Q: What is the target, and where does the binder sit on it?

A: It is a bacterial tRNA-specific adenosine deaminase, an enzyme that converts adenosine to inosine in tRNA. The site consists mostly of loops, with a strand and a helix alongside.

Q: The target sequence is: MRAAIAQAKNAESLGEVPVGAVVVYRDEIIATGYNQVITKLDPSAHAEMIALREAAKVLGNYRVEDTTLYVTLEPCPMCAGLLVHGRIAQLVFGAFDAKTGAAGSLMNVVRHPQLNHQVEVMGGVLANECADLLSAFFRHRREQKKRLRDQAQRIQDPDTPV

The starting design, a minibinder of 84 residues, is: NLRRRLAELQVESDRLQRELAALDREMRRVARRYQAAREADELDEDEIQRLINQLVSLSRQINRVKRRAHRVIQEIKRIQALLA

The two are predicted to dock like this:
Amino acid sequence: MRAAIAQAKNAESLGEVPVGAVVVYRDEIIATGYNQVITKLDPSAHAEMIALREAAKVLGNYRVEDTTLYVTLEPCPMCAGLLVHGRIAQLVFGAFDAKTGAAGSLMNVVRHPQLNHQVEVMGGVLANECADLLSAFFRHRREQKKRLRDQAQRIQDPDTPV
Amino acid sequence: NLRRRLAELQVESDRLQRELAALDREMRRVARRYQAAREADELDEDEIQRLINQLVSLSRQINRVKRRAHRVIQEIKRIQALLA
């Protein structure tokens, strides 16, 4: 999980939502990813998506069997479907996400018993640290927006006395 | 008798899928409480940790029941193929 958090901080440094992921195969990190939806102008450029695409290239197979994905935030429905289709063995996630989490918090795309491929799920690993990184990012973004609005208001309304 | 065995497995599958639905509902409920606790003006760290522990426990229960349901569903499919 620590390496995935480092990837989340890379996303944060670029003004991206701080979500990071790593793919582990035979106890080695073979791929990494961090959220890049703004940077790439790509709504699918989630940390999980980037990390799995890299892993598939490293393994030479679009089915990344016997891998573990570590991700700092519970996967959304898009990424949850990718994990099943990519045939990962295990999902380990940090923060639970009641708004979009598709590994149980909102819906459970990853663990449907009728699916041909079954993924083992472990959530809550360093959950507070992963969640705090997101909370700090969104607080900073709200404060930055307020400051820019206040500056724009001063510019549009120059120095009328009172 | 394969037909009797199939009927018993179908009942077990329905029971396990209802159990999974109940666990999923409870997990959604606890997840909403967790989210509200994280967004509170004053964070109650003990409550947040209790809610995380509940979510971890529910997730483990879901894993166990899902594995059993999957095995039952696969056996149903095997018997249906034999009776086809």

How do they meet?

A: The binder's first helix lies along target residues F96, A98, K99 and G104 to L106. Its second runs from the target's A127 and N128 past R111 and E120 to P113. All structures here are modelled, and every effect on binding is predicted by scoring those models rather than measured. Each round applies swaps to the best design so far, called the baseline.

Q: What does H70A do in the first round?

A: Predicted binding is weaker. Binder H70, on the second helix, hydrogen-bonds to the backbone of target P113 and rests against Q118, whereas alanine holds no steady contact. The binder's K66 and A69 also leave P113, and K66 loses its salt bridge to target E120. Histidine seems to steady this stretch in the starting design, which remains the baseline.

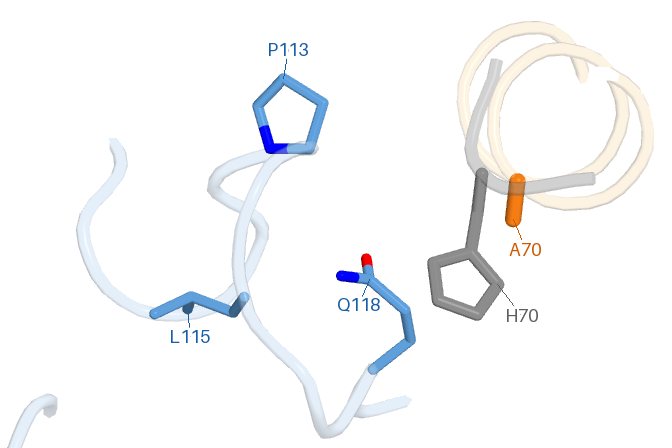
H70A near target P113, L115 and Q118, with the old side chain gray, the new one orange and target residues blue. Only one of the repeated predictions is pictured each time, with dashes for its possible hydrogen bonds; the description keeps to bonds found in a majority of the models.

Q: What about R28L/Q35Y/N63G/I73A?

A: It scores far below the baseline, and the binder cannot be placed reliably. Beforehand, binder R28 lies against target L106, Q35 against A98 and K99, and I73 against P113, while N63 hydrogen-bonds to target R111 and the V121 backbone. Glycine cannot supply those side-chain bonds and tends to loosen helices, but no single swap can be blamed.

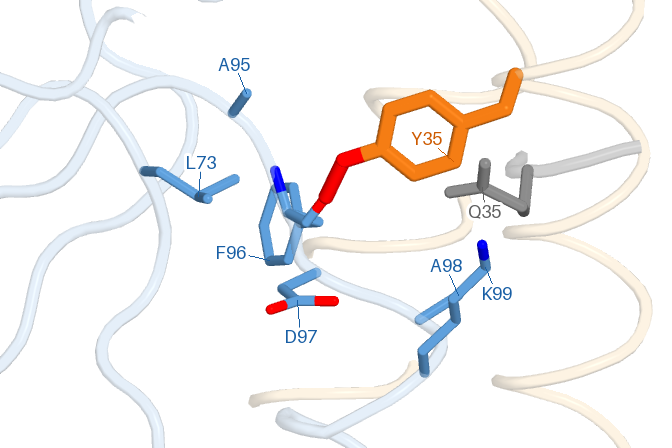
Q35Y with the target's L73, A95, F96, D97, A98 and K99.

Q: How does D24E/S59N/K66T/K77R fare?

A: Predicted affinity increases, making this the new baseline. Binder D24 only grazes target N108, while the longer E24 hydrogen-bonds to it. Likewise, R77 bonds to the backbone of target Q114, which lysine hardly reaches. N59 keeps serine's bonds to target R111 and adds one to the V121 backbone. T66 stays against R111, trading lysine's contacts with target P113 and E120 for packing on Q118. Elsewhere, binder Q17 gains a hydrogen bond to Q114, and binder N63 to E120. The credit belongs to the set.

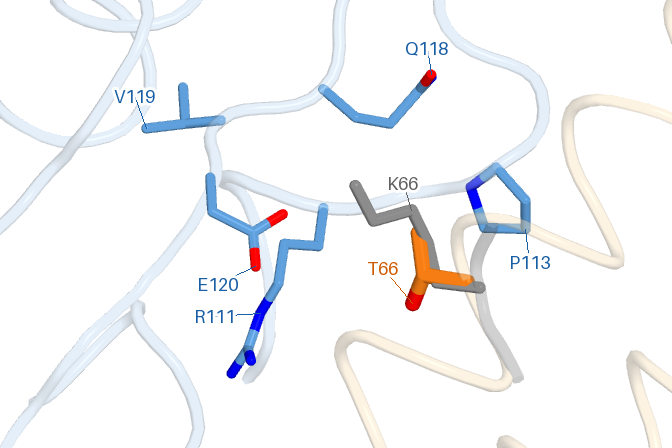
K66T among target R111, P113, Q118, V119 and E120.

Q: And N59S alone, restoring the serine?

A: That is a predicted gain, and it carries forward. Binder S59 keeps the hydrogen bonds to target R111 and gives up the one to the V121 backbone. The contacts do not explain the improvement, though the smaller side chain may fit more easily. An extra hydrogen bond need not mean a better design.

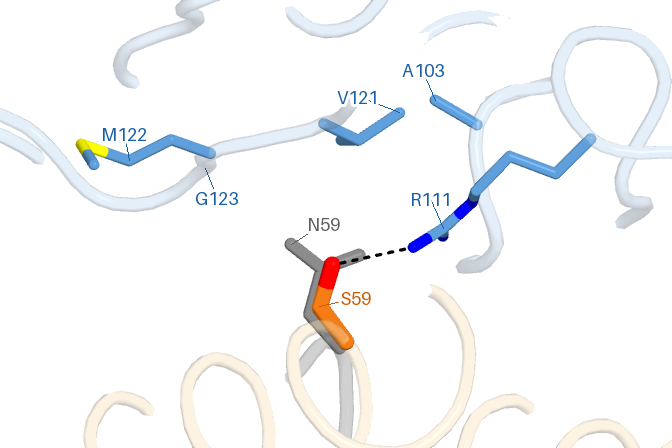
N59S beside target R111, V121, M122 and G123.

Q: What happens with L20A/E24A/R32I/I73P?

A: Predicted affinity decreases sharply. Binder positions 20 and 73 lose their packing on target P113, and position 24 loses its bond to target N108. I32, like the arginine before it, only brushes target A98. The binder's A69, H70 and R77 also lose contacts with the target's P113 and Q114. That would fit proline distorting the second helix, although its effect is not isolated.

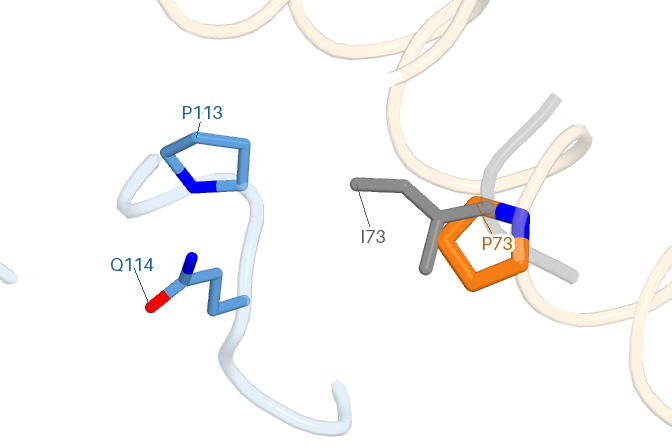
I73P next to target P113 and Q114.

Q: What does L82I do?

A: It scores about level with the baseline, so L82 stays. Neither side chain, near the end of the binder's second helix, makes lasting contact with the target.

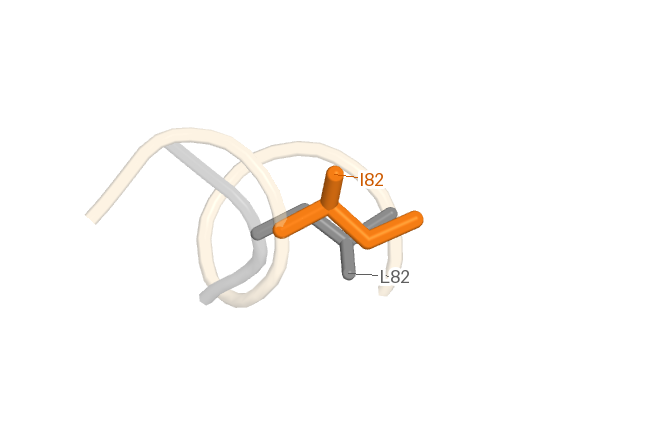
L82I, with no target residue close enough to be drawn.

Q: How about R32H/Q35V/Q49L/S59N?

A: This round brings a large predicted loss. Binder H32 still skims target A98 and V35 still packs there, but L49 cannot make glutamine's hydrogen bond to target N128. N59 again reaches target V121, and binder I73 slips off target Q114. Asparagine at 59 already scores below serine, so it probably contributes, but the other swaps' shares are unknown.

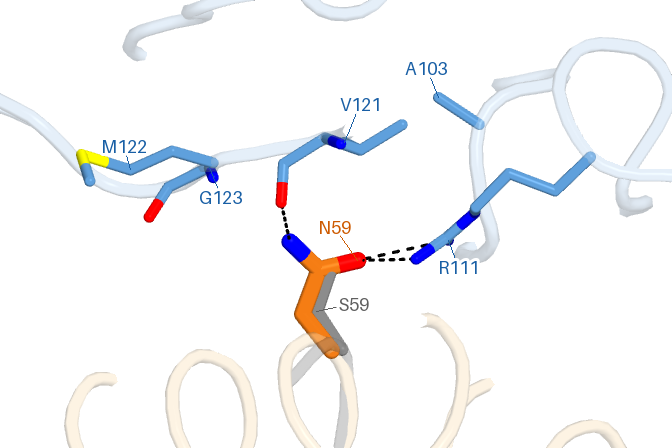
S59N with target A103, R111 and V121 to G123.

Q: What comes of E24D/M27F/V56D/H70A?

A: Predicted binding is much weaker, with no dependable model of the complex. In the baseline, binder E24 bonds to target N108, M27 lies against target F96 and G104, and H70 bonds to target P113 and Q118. Binder V56 sits at the edge of target F96, G123 and G124, where aspartate might bury a charge without a partner. Without new contacts to inspect, that is conjecture.

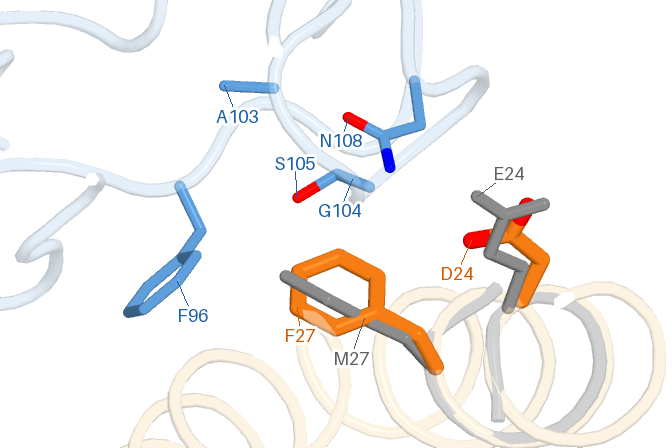
M27F/E24D laid onto the earlier design's pose, near target F96, G104, S105 and N108.

Q: And M27F/N63H/A69K/I73L?

A: It scores far below the baseline. Binder F27 keeps methionine's contacts and adds target S105, and K69 stays against target P113. However, H63 loses asparagine's hydrogen bonds to target R111 and V121, and L73 scarcely reaches target P113 and Q114. Binder Q17 and Q49 lose their hydrogen bonds too. A poorer fit at 63 and 73 is a plausible cause, though the swaps are not separated.

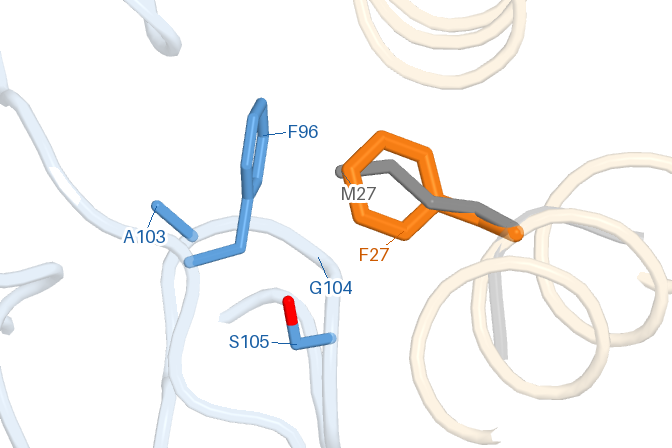
M27F beside target F96, A103, G104 and S105.

Q: Where does E24Q/M27Q/L55M/H70A land?

A: Predicted affinity is essentially unchanged, and the baseline stands. Binder Q24 loses the bond to target N108, Q27 keeps only target G104, and M55 packs against target F96 as leucine does. A70 gives up histidine's bonds but rests on target P113. Binder S59 gains a bond to the target's V121 backbone, while Q49 loses its bond to N128. The earlier cost of H70A may be offset here, or may depend on its neighbours.

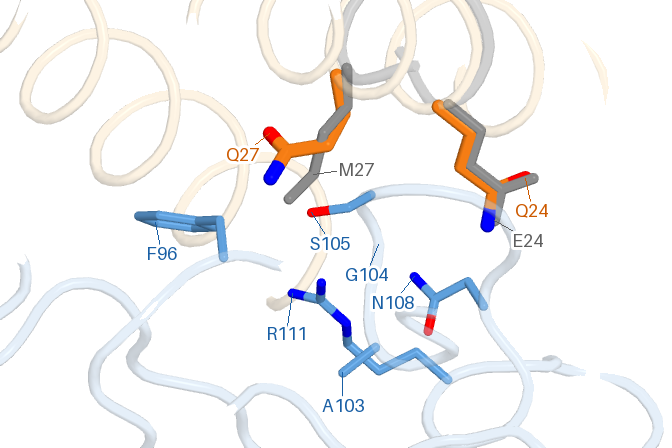
M27Q/E24Q near target F96, G104, N108 and R111.

Q: What does Q35R do by itself?

A: It scores about the same and is not kept. Binder R35 adds packing on target K99 to the existing contact with A98, but it brings positive charges together, and binder E39 loses its salt bridge to K99. These effects may cancel.

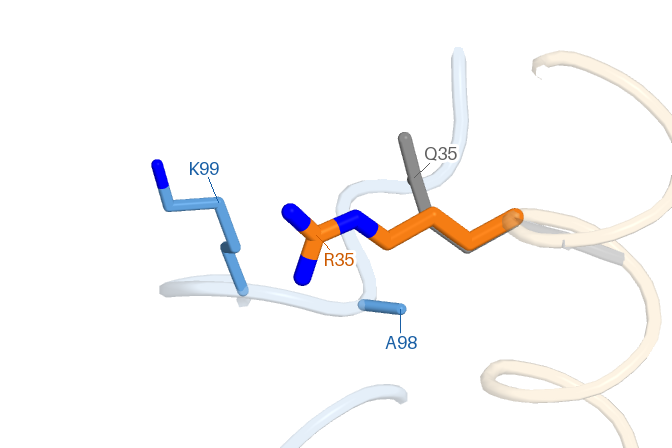
Q35R alongside target A98 and K99.

Q: What is the result of L55M/V56Q/I62E/V72A?

A: Predicted binding is stronger, and this becomes the baseline. Where binder V56 makes only glancing contact, Q56 hydrogen-bonds to the backbone of target G123 and G124, which have no side chains to shield it. E62 retains isoleucine's packing on target R111, adding a salt bridge to it and a hydrogen bond to target N108. M55 stays on target F96, and position 72 has no steady contact either way. Binder M27 leaves F96, and Q49 loses target N128. The new polar contacts are a likely explanation, but none is tested alone.

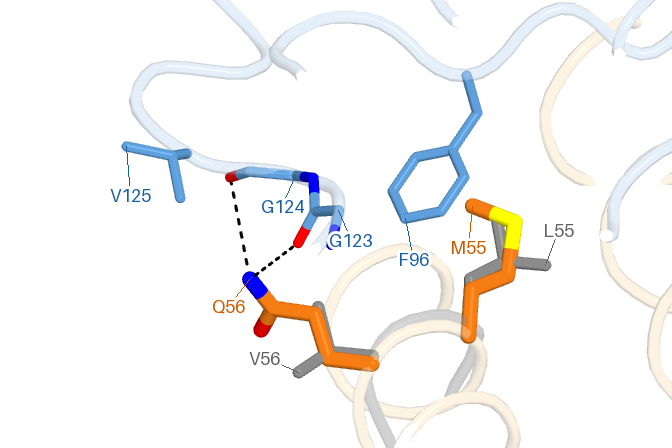
V56Q/L55M with target F96, G123, G124 and V125.

Q: How does Q17K/Q35V/Q56N/T66Y compare?

A: Predicted affinity decreases greatly, and the binder's placement becomes uncertain. The swaps involve binder Q17's bond to target Q114, Q35's packing on A98, Q56's bonds to the glycines, and T66's seat on R111 and Q118. Asparagine may be too short at 56, or tyrosine too bulky at 66, but neither idea can be checked here.

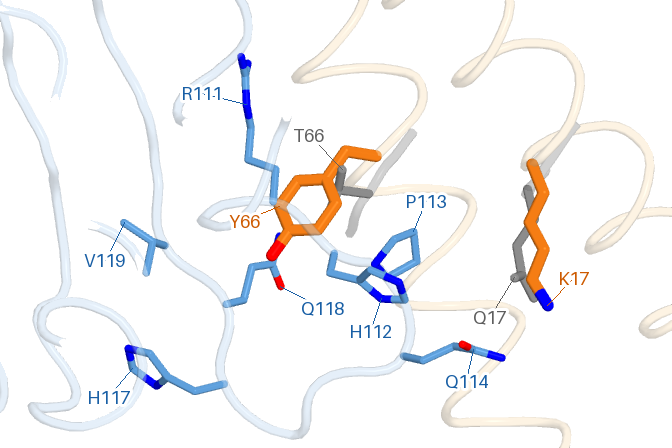
T66Y/Q17K near target R111, P113, Q114 and Q118.

Q: What about R28Y/E62D/R67K/I73Q?

A: It is a predicted loss. Binder Y28 still lies on target L106, D62 still engages target N108 and R111, and K67 preserves the salt bridge to target E120. Q73, however, loses isoleucine's packing on target P113 and hardly meets Q114. Binder Q17's hydrogen bond and E39's salt bridge also disappear. A polar side chain may suit the proline ring poorly, though the other swaps could matter too.

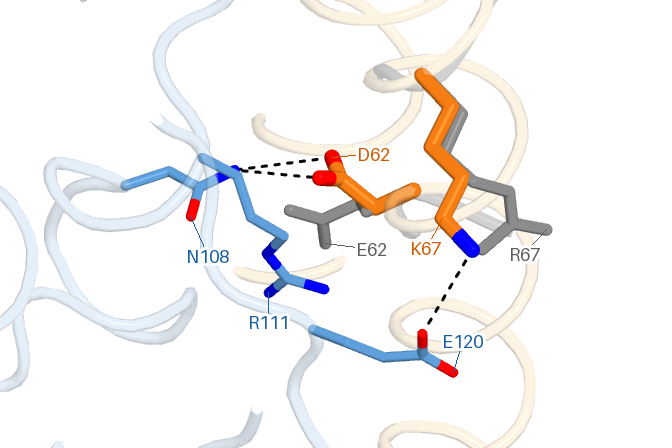
E62D/R67K with target N108, R111 and E120.

Q: And M55V on its own?

A: Predicted binding is far weaker. Binder V55 still touches target F96, but on the first helix A31 and Q35 leave target A98, and E39 loses K99. New contacts, from binder Q17, Y34 and Q56 to target P113, N128 and M122 respectively, do not compensate. Short, branched valine may meet F96 only if the binder shifts, whereas leucine and methionine reach farther.

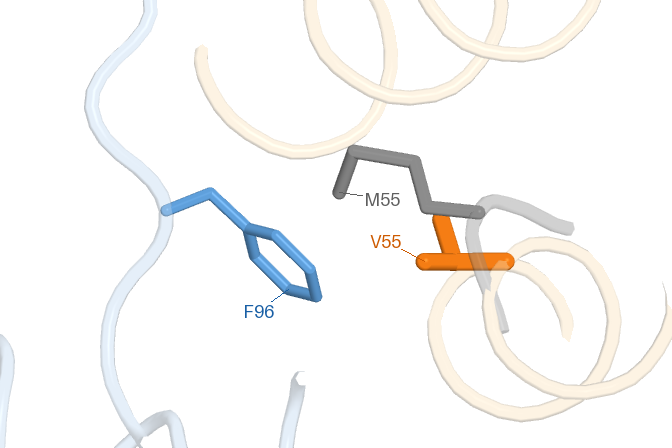
M55V next to target F96.

Q: What does Q35Y do alone?

A: Predicted affinity holds about steady, so Q35 stays. Binder Y35 keeps target A98 and both packs against and hydrogen-bonds to K99, while binder E39 loses its salt bridge there. As with arginine, this looks like an even trade. It also suggests that Q35Y alone does not account for the second round's loss, although the baseline differs.

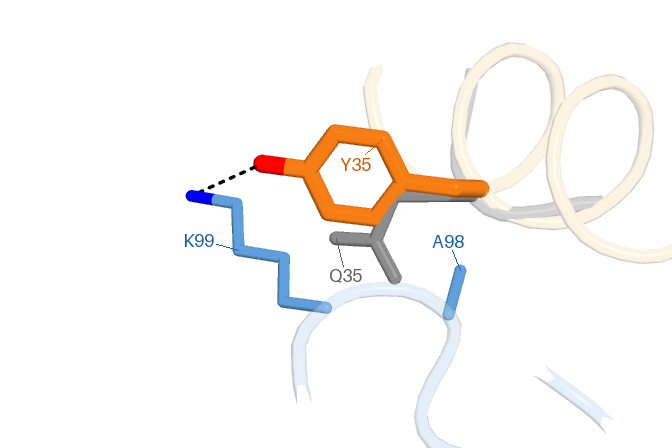
Q35Y beside target A98 and K99.

Q: Which design is best overall?

A: The one carrying D24E/L55M/V56Q/I62E/K66T/V72A/K77R, which scores far above the start and has a confidently modelled interface. Its sequence is: NLRRRLAELQVESDRLQRELAALEREMRRVARRYQAAREADELDEDEIQRLINQMQSLSRQENRVTRRAHRAIQEIRRIQALLA

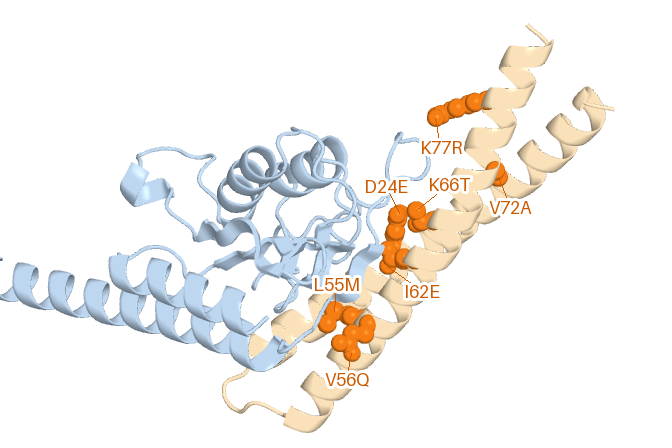
The whole final complex, with the target pale blue, the binder pale orange and side chains that differ from the start as orange spheres.

Q: What does this target want from a binder?

A: The predictions favor a polar centre flanked by nonpolar packing. Around target N108, R111 and V121, they favor glutamates at binder positions 24 and 62, serine at 59 and asparagine at 63. Nearby, binder Q56 reaches the backbone of target G123 and G124, and R67 pairs with target E120.

On one flank, target P113 is covered by binder L20, A69 and I73, with Q17, H70 and R77 hydrogen-bonding to its loop. On the other, target F96 appears to suit a long hydrophobic side chain at binder position 55, while binder R38 and E39 pair with target D132 and K99. Binder positions 35 and 82 tolerate the single swaps tried.

The clearest things to avoid are valine at 55, asparagine at 59 and, at least in the starting design, alanine at 70. Replacing N63 or I73, or putting aspartate or asparagine at 56, also accompanies weaker predicted binding, but that evidence comes only from combined swaps.